The starting design is an 84-residue minibinder that rests its first and third helices against a bacterial VWFA domain-containing protein, mostly on loops. Every structure and binding outcome here is a computed prediction, not a measurement.

Target: MGGGRFSNDAYARLRKSKDYSNKSREEIFTSRQIDPEMDPTKALVRESRDSEEHPETVSIIVALDVTGSMGFVPEHIVKEALPDLIGSLMEAGIEDPQVLFLGIGDFIYDSAPLQVGQFESSAELLDRWLTRVYLEGGGGGNNQEGYNLAHLFAARHTSIDCWEKRQQKGFLFTIGDEPVFPTIPAEIIKRYTCTDEAETITTEAIIKEAQETYNVFHMHLEHNEWSKQIRRKGDWKALLGDNYIEIPDYKTVAKRIAEVVIQNHKPSTATQTTSNSTDVDVENML

Starting design: MAFSDFSIEEQIFMLSFIAAFRDDDGDFDEDEERELRRRFRRMLRDRNGNGDGDDDDFTEEDEEFLERFVRFYREVMARKRARR

In silico complex, binder last:
Amino acid sequence: MGGGRFSNDAYARLRKSKDYSNKSREEIFTSRQIDPEMDPTKALVRESRDSEEHPETVSIIVALDVTGSMGFVPEHIVKEALPDLIGSLMEAGIEDPQVLFLGIGDFIYDSAPLQVGQFESSAELLDRWLTRVYLEGGGGGNNQEGYNLAHLFAARHTSIDCWEKRQQKGFLFTIGDEPVFPTIPAEIIKRYTCTDEAETITTEAIIKEAQETYNVFHMHLEHNEWSKQIRRKGDWKALLGDNYIEIPDYKTVAKRIAEVVIQNHKPSTATQTTSNSTDVDVENML
Amino acid sequence: MAFSDFSIEEQIFMLSFIAAFRDDDGDFDEDEERELRRRFRRMLRDRNGNGDGDDDDFTEEDEEFLERFVRFYREVMARKRARR
Repeated sequence: MGGGRFSNDAYARLRKSKDYSNKSREEIFTSRQIDPEMDPTKALVRESRDSEEHPETVSIIVALDVTGSMGFVPEHIVKEALPDLIGSLMEAGIEDPQVLFLGIGDFIYDSAPLQVGQFESSAELLDRWLTRVYLEGGGGGNNQEGYNLAHLFAARHTSIDCWEKRQQKGFLFTIGDEPVFPTIPAEIIKRYTCTDEAETITTEAIIKEAQETYNVFHMHLEHNEWSKQIRRKGDWKALLGDNYIEIPDYKTVAKRIAEVVIQNHKPSTATQTTSNSTDVDVENML
Repeated sequence: MAFSDFSIEEQIFMLSFIAAFRDDDGDFDEDEERELRRRFRRMLRDRNGNGDGDDDDFTEEDEEFLERFVRFYREVMARKRARR
């Protein structure tokens, strides 16, 4: 009787046992530099693999702008919204979600513009990465963020069973309220990824690379009047078309991610459902 | 001046320059600005010339671009310093 492995009640108890709702930002998110286990220069490949407990995984990357002009919003997303993500995915019908958290910043001026977790199947394990991210503060005046490092990491530094075994694309969500840089210079690729030889690449090109194995989305947060301005949206609509999504309430981001995933995931079980095992003698069933 | 106020070609040049130039955590003083200007001019000339080209390629437009970039860079470094 293995039902109910992860419920909303279990997630609520997990968050309270971590005492997140009662602690200040400084007490919970005390990192002052990149955590060595999140160092992308040591992350040749992050793997999303099927197991006995999770036999048909769906790989989901969430890349959050953590340096924000957004004030308290990154902390809320990390502390409150994303811990609910695995439960939301399961309630929507994704039985084996595996979520990789990435922290994204400004690769021009930040010391940690890419921070990489691991693909995790449980809210508790995902939460370890969420609480360890360095929330490197940044001014909103740069007008650009290195979201394209997330595209590069997904394209070149991940290996996922859902694609490799079942030709089911994973999902990549970048989340923030700023435009993306137009290129990644070769020097930035070498400095912030596990890459020996690099060439400068355009954002359009690296998105196309990531789209070979991932459905790629951008969620633009419209959390205040500044983030609603057209210049803060940049070229996202041109880059992603209908996969550019505006989020007027940042508190809903985990639910919106789950909705997008279930709407776009092409499960292998849909094929098995049309060939139900009770239909082993198909000629007798009609 | 925001990064998005530069043309796409200017943005690509600036990213490549900043990636190569970036070498410290905080202070952008007169000496560092002088070095930044020297390297930026050199990189612009290299883009404009083919080695055997006319050495007088550095135009008034190039100088205006440099001055806009220095203003941008100084503002960004000031904001970065204020966060500490």

Residues numbered above 100 are the target's; the rest are the binder's. Binder Phe3 lies against Gln144 and Phe181. In helix 1, Ile12, Leu15, Ile18 and Ala19 cover a largely nonpolar patch including Ile108, Phe181, Pro182 and Pro185. In helix 3, Val76 and Lys80 meet Tyr109, while Arg83 pairs with Asp110. Each variant is made from the best design so far, called the reference.

Problem: Would ordering V76L give us a better binder?

Solution: Yes, a better one is predicted. Position 76 still rests on target Tyr109, and the longer leucine may fit the ring more snugly. Hydrogen bonds also appear from Ser4 to Asn143, Gln11 to Gln144, and Lys80 to the Ile108 backbone. V76L is carried forward.

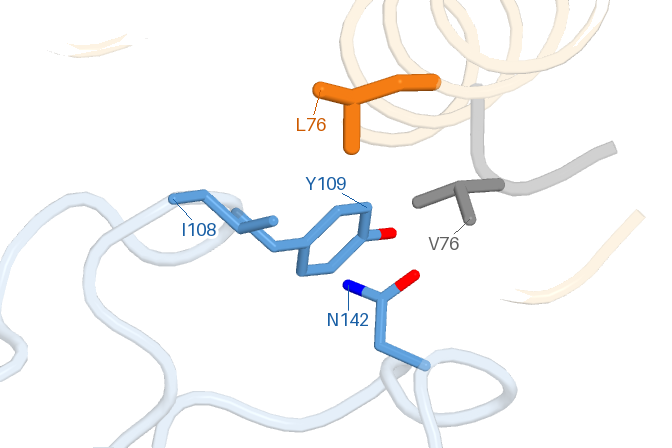
V76L beside target Ile108, Tyr109 and Asn142, with the old side chain gray, the new one orange and target residues blue. Each close-up shows one of several predicted models, with close polar atoms joined by dashes; the text follows the consensus of the predictions, so the two can differ.

Problem: Does F3Y with R83I improve on the reference?

Solution: No, predicted binding declines sharply. Tyr3 keeps the loop's contacts, but Ile83, though still touching Tyr109, gives up salt bridges to Asp110 and Glu136. Losing charge beside these acids is a plausible cause, although neither mutation is tested alone.

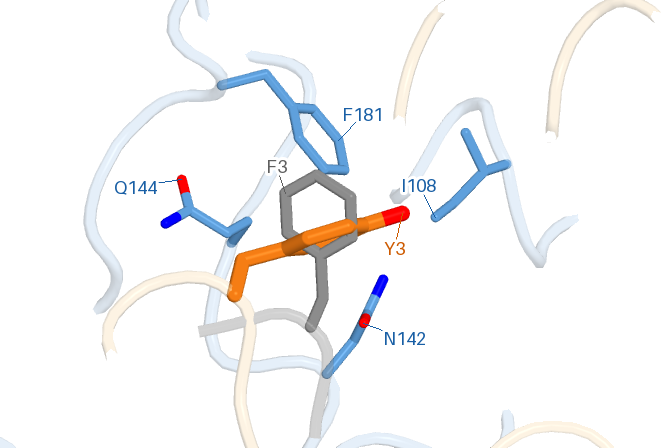
F3Y among target Ile108, Asn142, Gln144 and Phe181.

Problem: Would L15F with A19L tighten or loosen the grip?

Solution: Loosen it greatly, in the model. Leu15 normally sits among Ile108, Phe181, Pro182 and Pro185, and Ala19 against Pro185 and Ile188. The variant cannot be placed reliably, so crowding along helix 1 is only a guess.

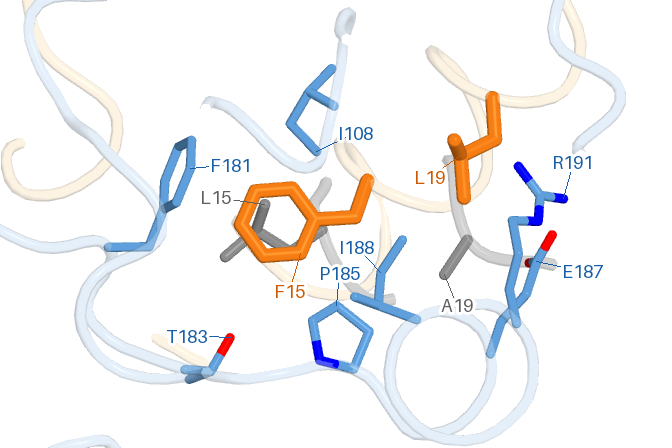
L15F and A19L near target Ile108, Phe181, Pro185 and Ile188.

Problem: Does R79H weaken or strengthen binding?

Solution: It weakens predicted binding. In helix 3, histidine keeps arginine's contact with Tyr109 and adds a hydrogen bond to it, while Lys80 loses its bond to Ile108. An added hydrogen bond need not mean a net gain.

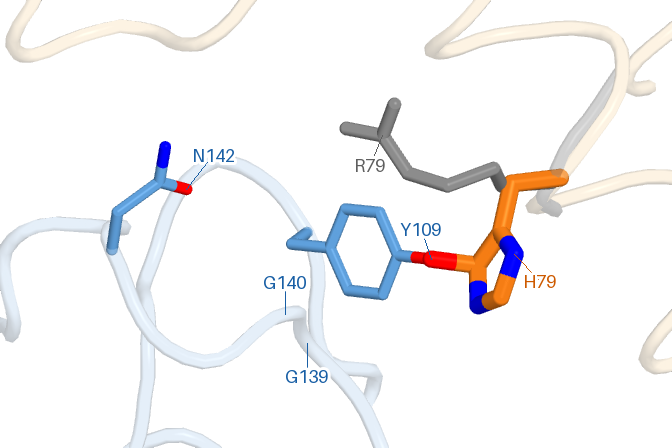
R79H near target Tyr109, Gly140 and Asn142.

Problem: Would F3Y with F72V give us a better binder?

Solution: No, a far worse one is expected. Tyr3 keeps Asn142 and Phe181 but leaves Ile108 and Gln144. In helix 3, Val72 loses phenylalanine's light touch on Ile108 and Asn142. The Ser4 and Lys80 hydrogen bonds also go, and either mutation could be responsible.

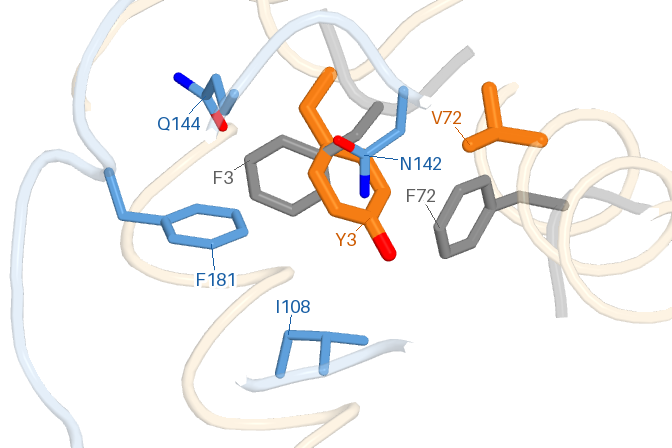
F3Y and F72V with target Ile108, Asn142, Gln144 and Phe181.

Problem: Compared with the reference, does Q11N with L76W improve binding?

Solution: No, computed binding falls steeply, and no trustworthy pose emerges. Asparagine may be too short for helix 1's hydrogen bond to Gln144, or tryptophan too bulky for leucine's place against Tyr109.

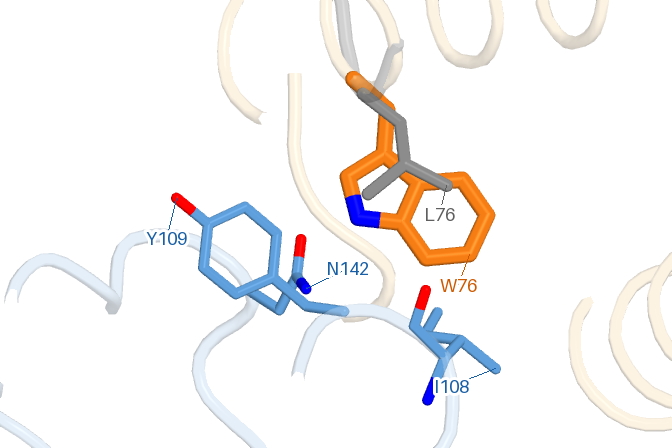
L76W laid onto the earlier design's pose, near target Ile108, Tyr109 and Asn142.

Problem: Would R34E with L76Y tighten or loosen the grip?

Solution: Loosen it, by prediction. Position 34, in helix 2, has no lasting target contact before or after. Tyr76 keeps Tyr109, reaches Ile108 and hydrogen-bonds to its backbone, which Lys80 stops doing. These contacts do not clearly explain the decline.

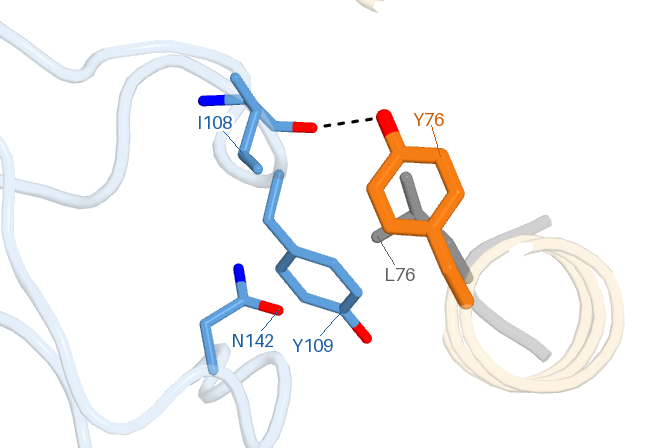
L76Y beside target Ile108, Tyr109 and Asn142.

Problem: Does M43F with L76V weaken or strengthen binding?

Solution: It weakens modelled binding. Position 43, in helix 2, stays out of the interface, while Val76 only grazes Tyr109 and Asn142, and Ser4 loses its bond to Asn143. This agrees with the earlier preference for leucine over valine, though Phe43 may contribute.

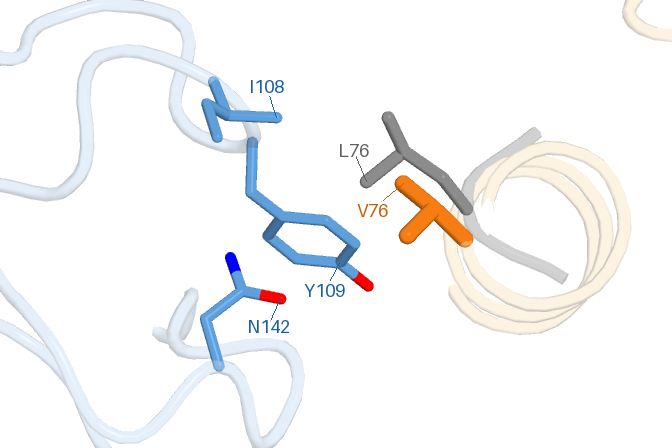
L76V beside target Ile108, Tyr109 and Asn142.

Problem: Would ordering F3L with R22P give us a better binder?

Solution: Yes, the prediction is better. Leu3 retains only Phe181, while neighboring Ala2 gains Asn143. In the loop after helix 1, Pro22 leans on Arg191, where the reference's Arg22 has no stable contact. Proline may stiffen the loop or relieve repulsion between arginines, but the credit cannot be divided. The Ser4 and Lys80 hydrogen bonds disappear, so neither seems essential. Both mutations join V76L in the reference.

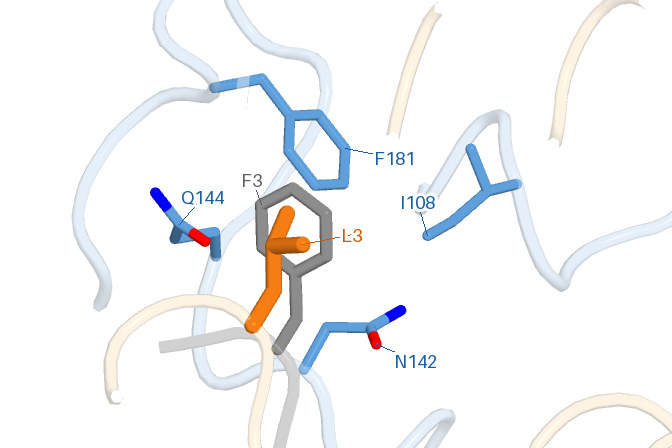
F3L among target Ile108, Asn142, Gln144 and Phe181.

Problem: Does F72A with R83H improve on this reference?

Solution: No, predicted binding declines. Ala72 loses a faint contact with Asn142. His83 stays against Tyr109 but loses the hydrogen bond to its backbone and the salt bridges to Asp110 and Glu136. Shorter and mostly neutral, histidine probably substitutes poorly for arginine here.

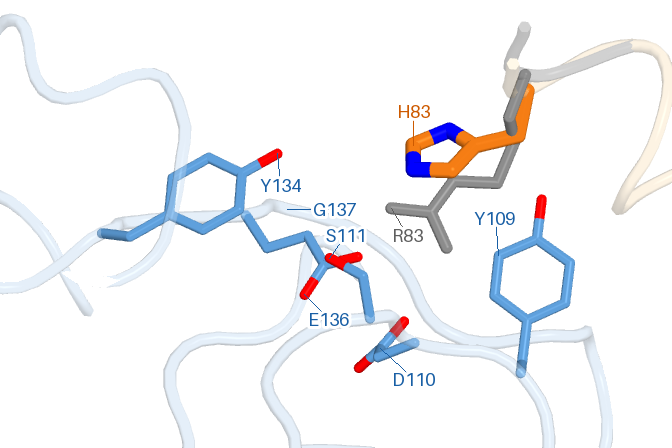
R83H near target Tyr109, Asp110 and Glu136.

Problem: Would I18F with R79L tighten or loosen the grip?

Solution: Loosen it markedly, the model says. Phe18 still meets Ile108. Leu79 touches Tyr109 and Gly140, trading arginine's hydrogen bond to Gly140 for one from its own backbone to Tyr109. Arg83 loses its Tyr109 hydrogen bond, suggesting that helix 3 sits differently.

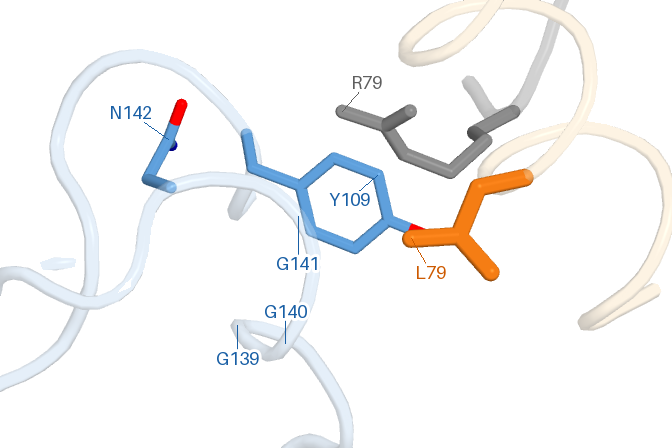
R79L near target Tyr109, Gly140 and Gly141.

Problem: Does L15I with P22L weaken or strengthen binding?

Solution: It greatly weakens computed binding. Ile15 keeps Phe181 and Pro182 but leaves Ile108 for Thr183 and Pro185, so branching may matter. Leu22 also abandons Arg191, merely brushing Ile108, and Arg83 loses its Tyr109 hydrogen bond.

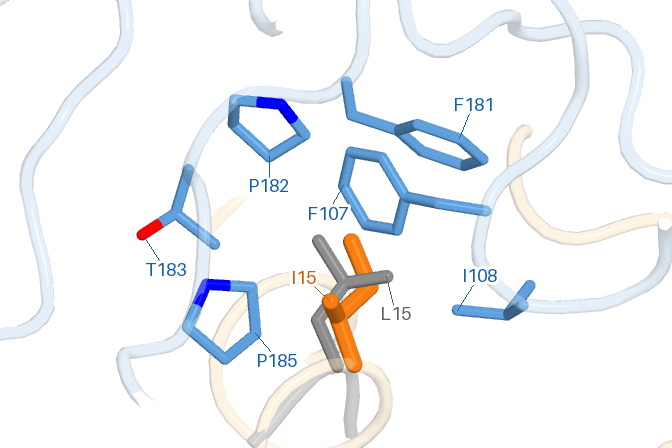
L15I among target Ile108, Phe181, Pro182, Thr183 and Pro185.

Problem: Would I18L with A19E give us a better binder?

Solution: No, a much worse one is predicted, with no dependable pose. Ala19 ordinarily nestles against Pro185 and Ile188, where burying a charge would probably be costly. Leu18 might also disturb isoleucine's fit on Ile108.

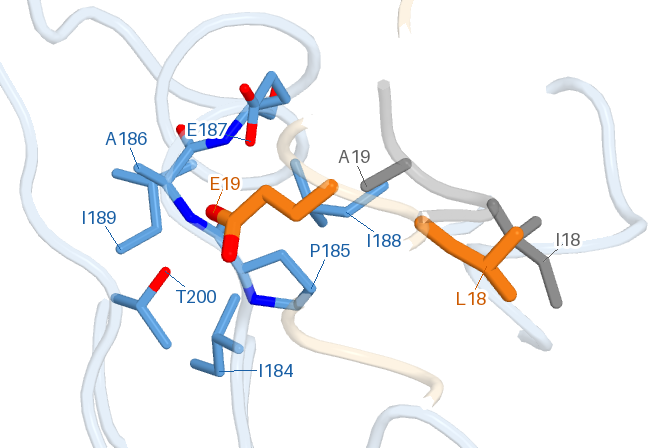
A19E and I18L laid onto the earlier design's pose, with target Pro185, Glu187 and Ile188.

Problem: Compared with the reference, does A2E improve binding?

Solution: No, predicted binding is on a par. Ala2 touches Asn142 and Asn143; Glu2 hydrogen-bonds to Asn143 and forms salt bridges with Arg231 and Arg232. The cost of shedding water and ordering a loose terminus may cancel the gain. Ala2 stays.

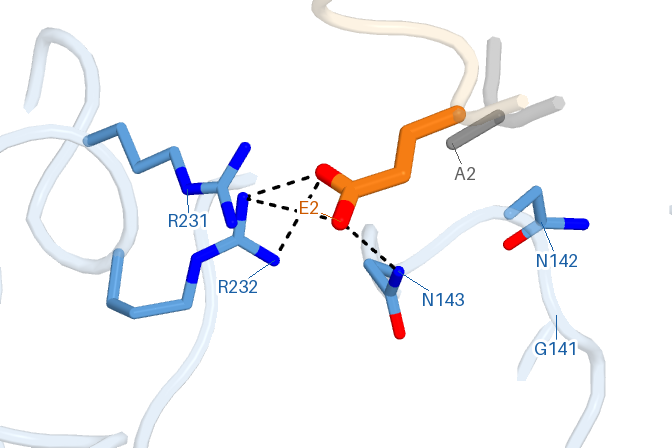
A2E near target Asn143, Arg231 and Arg232.

Problem: Would L3R with F72Q tighten or loosen the grip?

Solution: Loosen it considerably, by prediction. Arg3 leaves Phe181 and only skims Asn143, which Ala2 no longer contacts. Gln72 loses a slight touch on Asn142. Making both positions polar probably sacrifices hydrophobic packing, perhaps within the binder too.

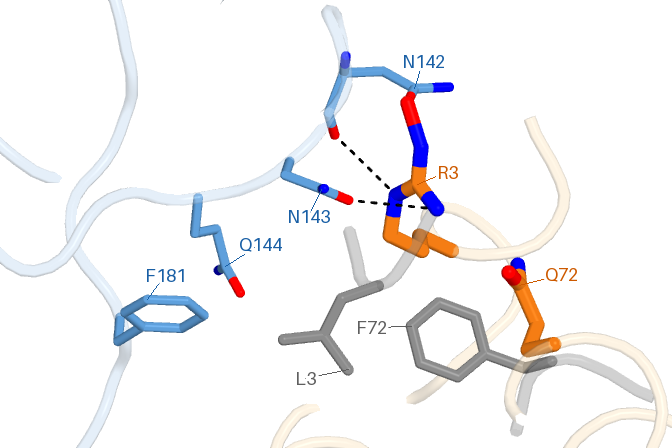
L3R and F72Q with target Asn142, Asn143 and Phe181.

Problem: Does I12H weaken or strengthen binding?

Solution: Neither; modelled binding holds about steady. Histidine lies against Pro182 and Thr183 as isoleucine does, suggesting that this spot on helix 1 tolerates some polarity. The reference keeps Ile12.

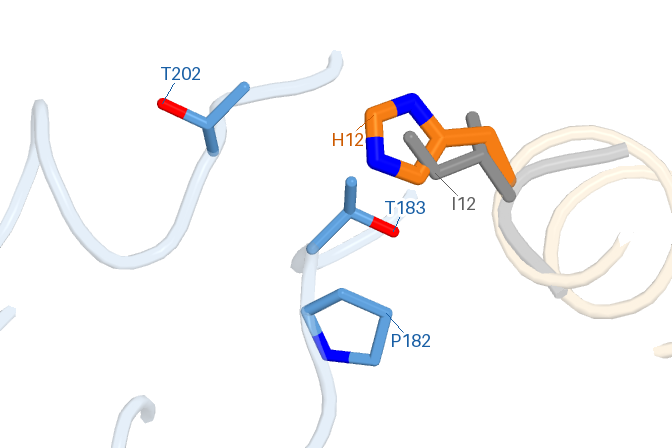
I12H beside target Pro182 and Thr183.

Problem: Would ordering A20G with F72Q give us a better binder?

Solution: No, a far worse one is expected. Position 20 grazes Glu187 either way, Gln72 slips off Asn142, and Arg83 loses its Tyr109 hydrogen bond. These small changes hardly explain the drop. Glycine may destabilize helix 1, or Phe72 may support the fold.

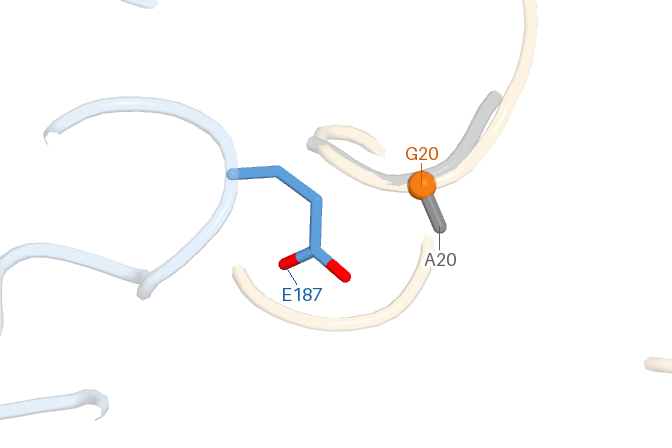
A20G beside target Glu187.

The best design carries F3L, R22P and V76L. It is predicted to bind far better than the start, with a confidently modelled interface.

Final design: MALSDFSIEEQIFMLSFIAAFPDDDGDFDEDEERELRRRFRRMLRDRNGNGDGDDDDFTEEDEEFLERFVRFYRELMARKRARR

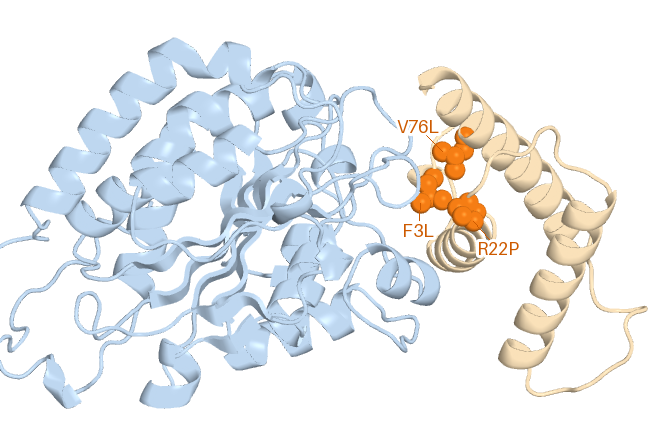
The final complex, with the target pale blue, the binder pale orange and side chains differing from the start as orange spheres.

What does this target want? The predictions favor modestly sized nonpolar side chains on its hydrophobic patch: binder Leu3 on Phe181, Leu15 between Ile108 and Phe181, Ile18 on Ile108, and small Ala19 against Pro185 and Ile188. Nearby, Gln11 hydrogen-bonds to Gln144, Pro22 meets Arg191, and position 12 accepts isoleucine or histidine. Around target Tyr109, they favor Leu76 and long, basic Arg79 and Arg83, the latter reaching Asp110 and Glu136.

They discourage extra bulk at binder positions 15, 18, 19 and 76, charge at 3 or 19, and removing the charge at 83. Every variant replacing Phe72 also fares worse, despite its slight contact. These cautions come from paired mutations, so each remains an inference.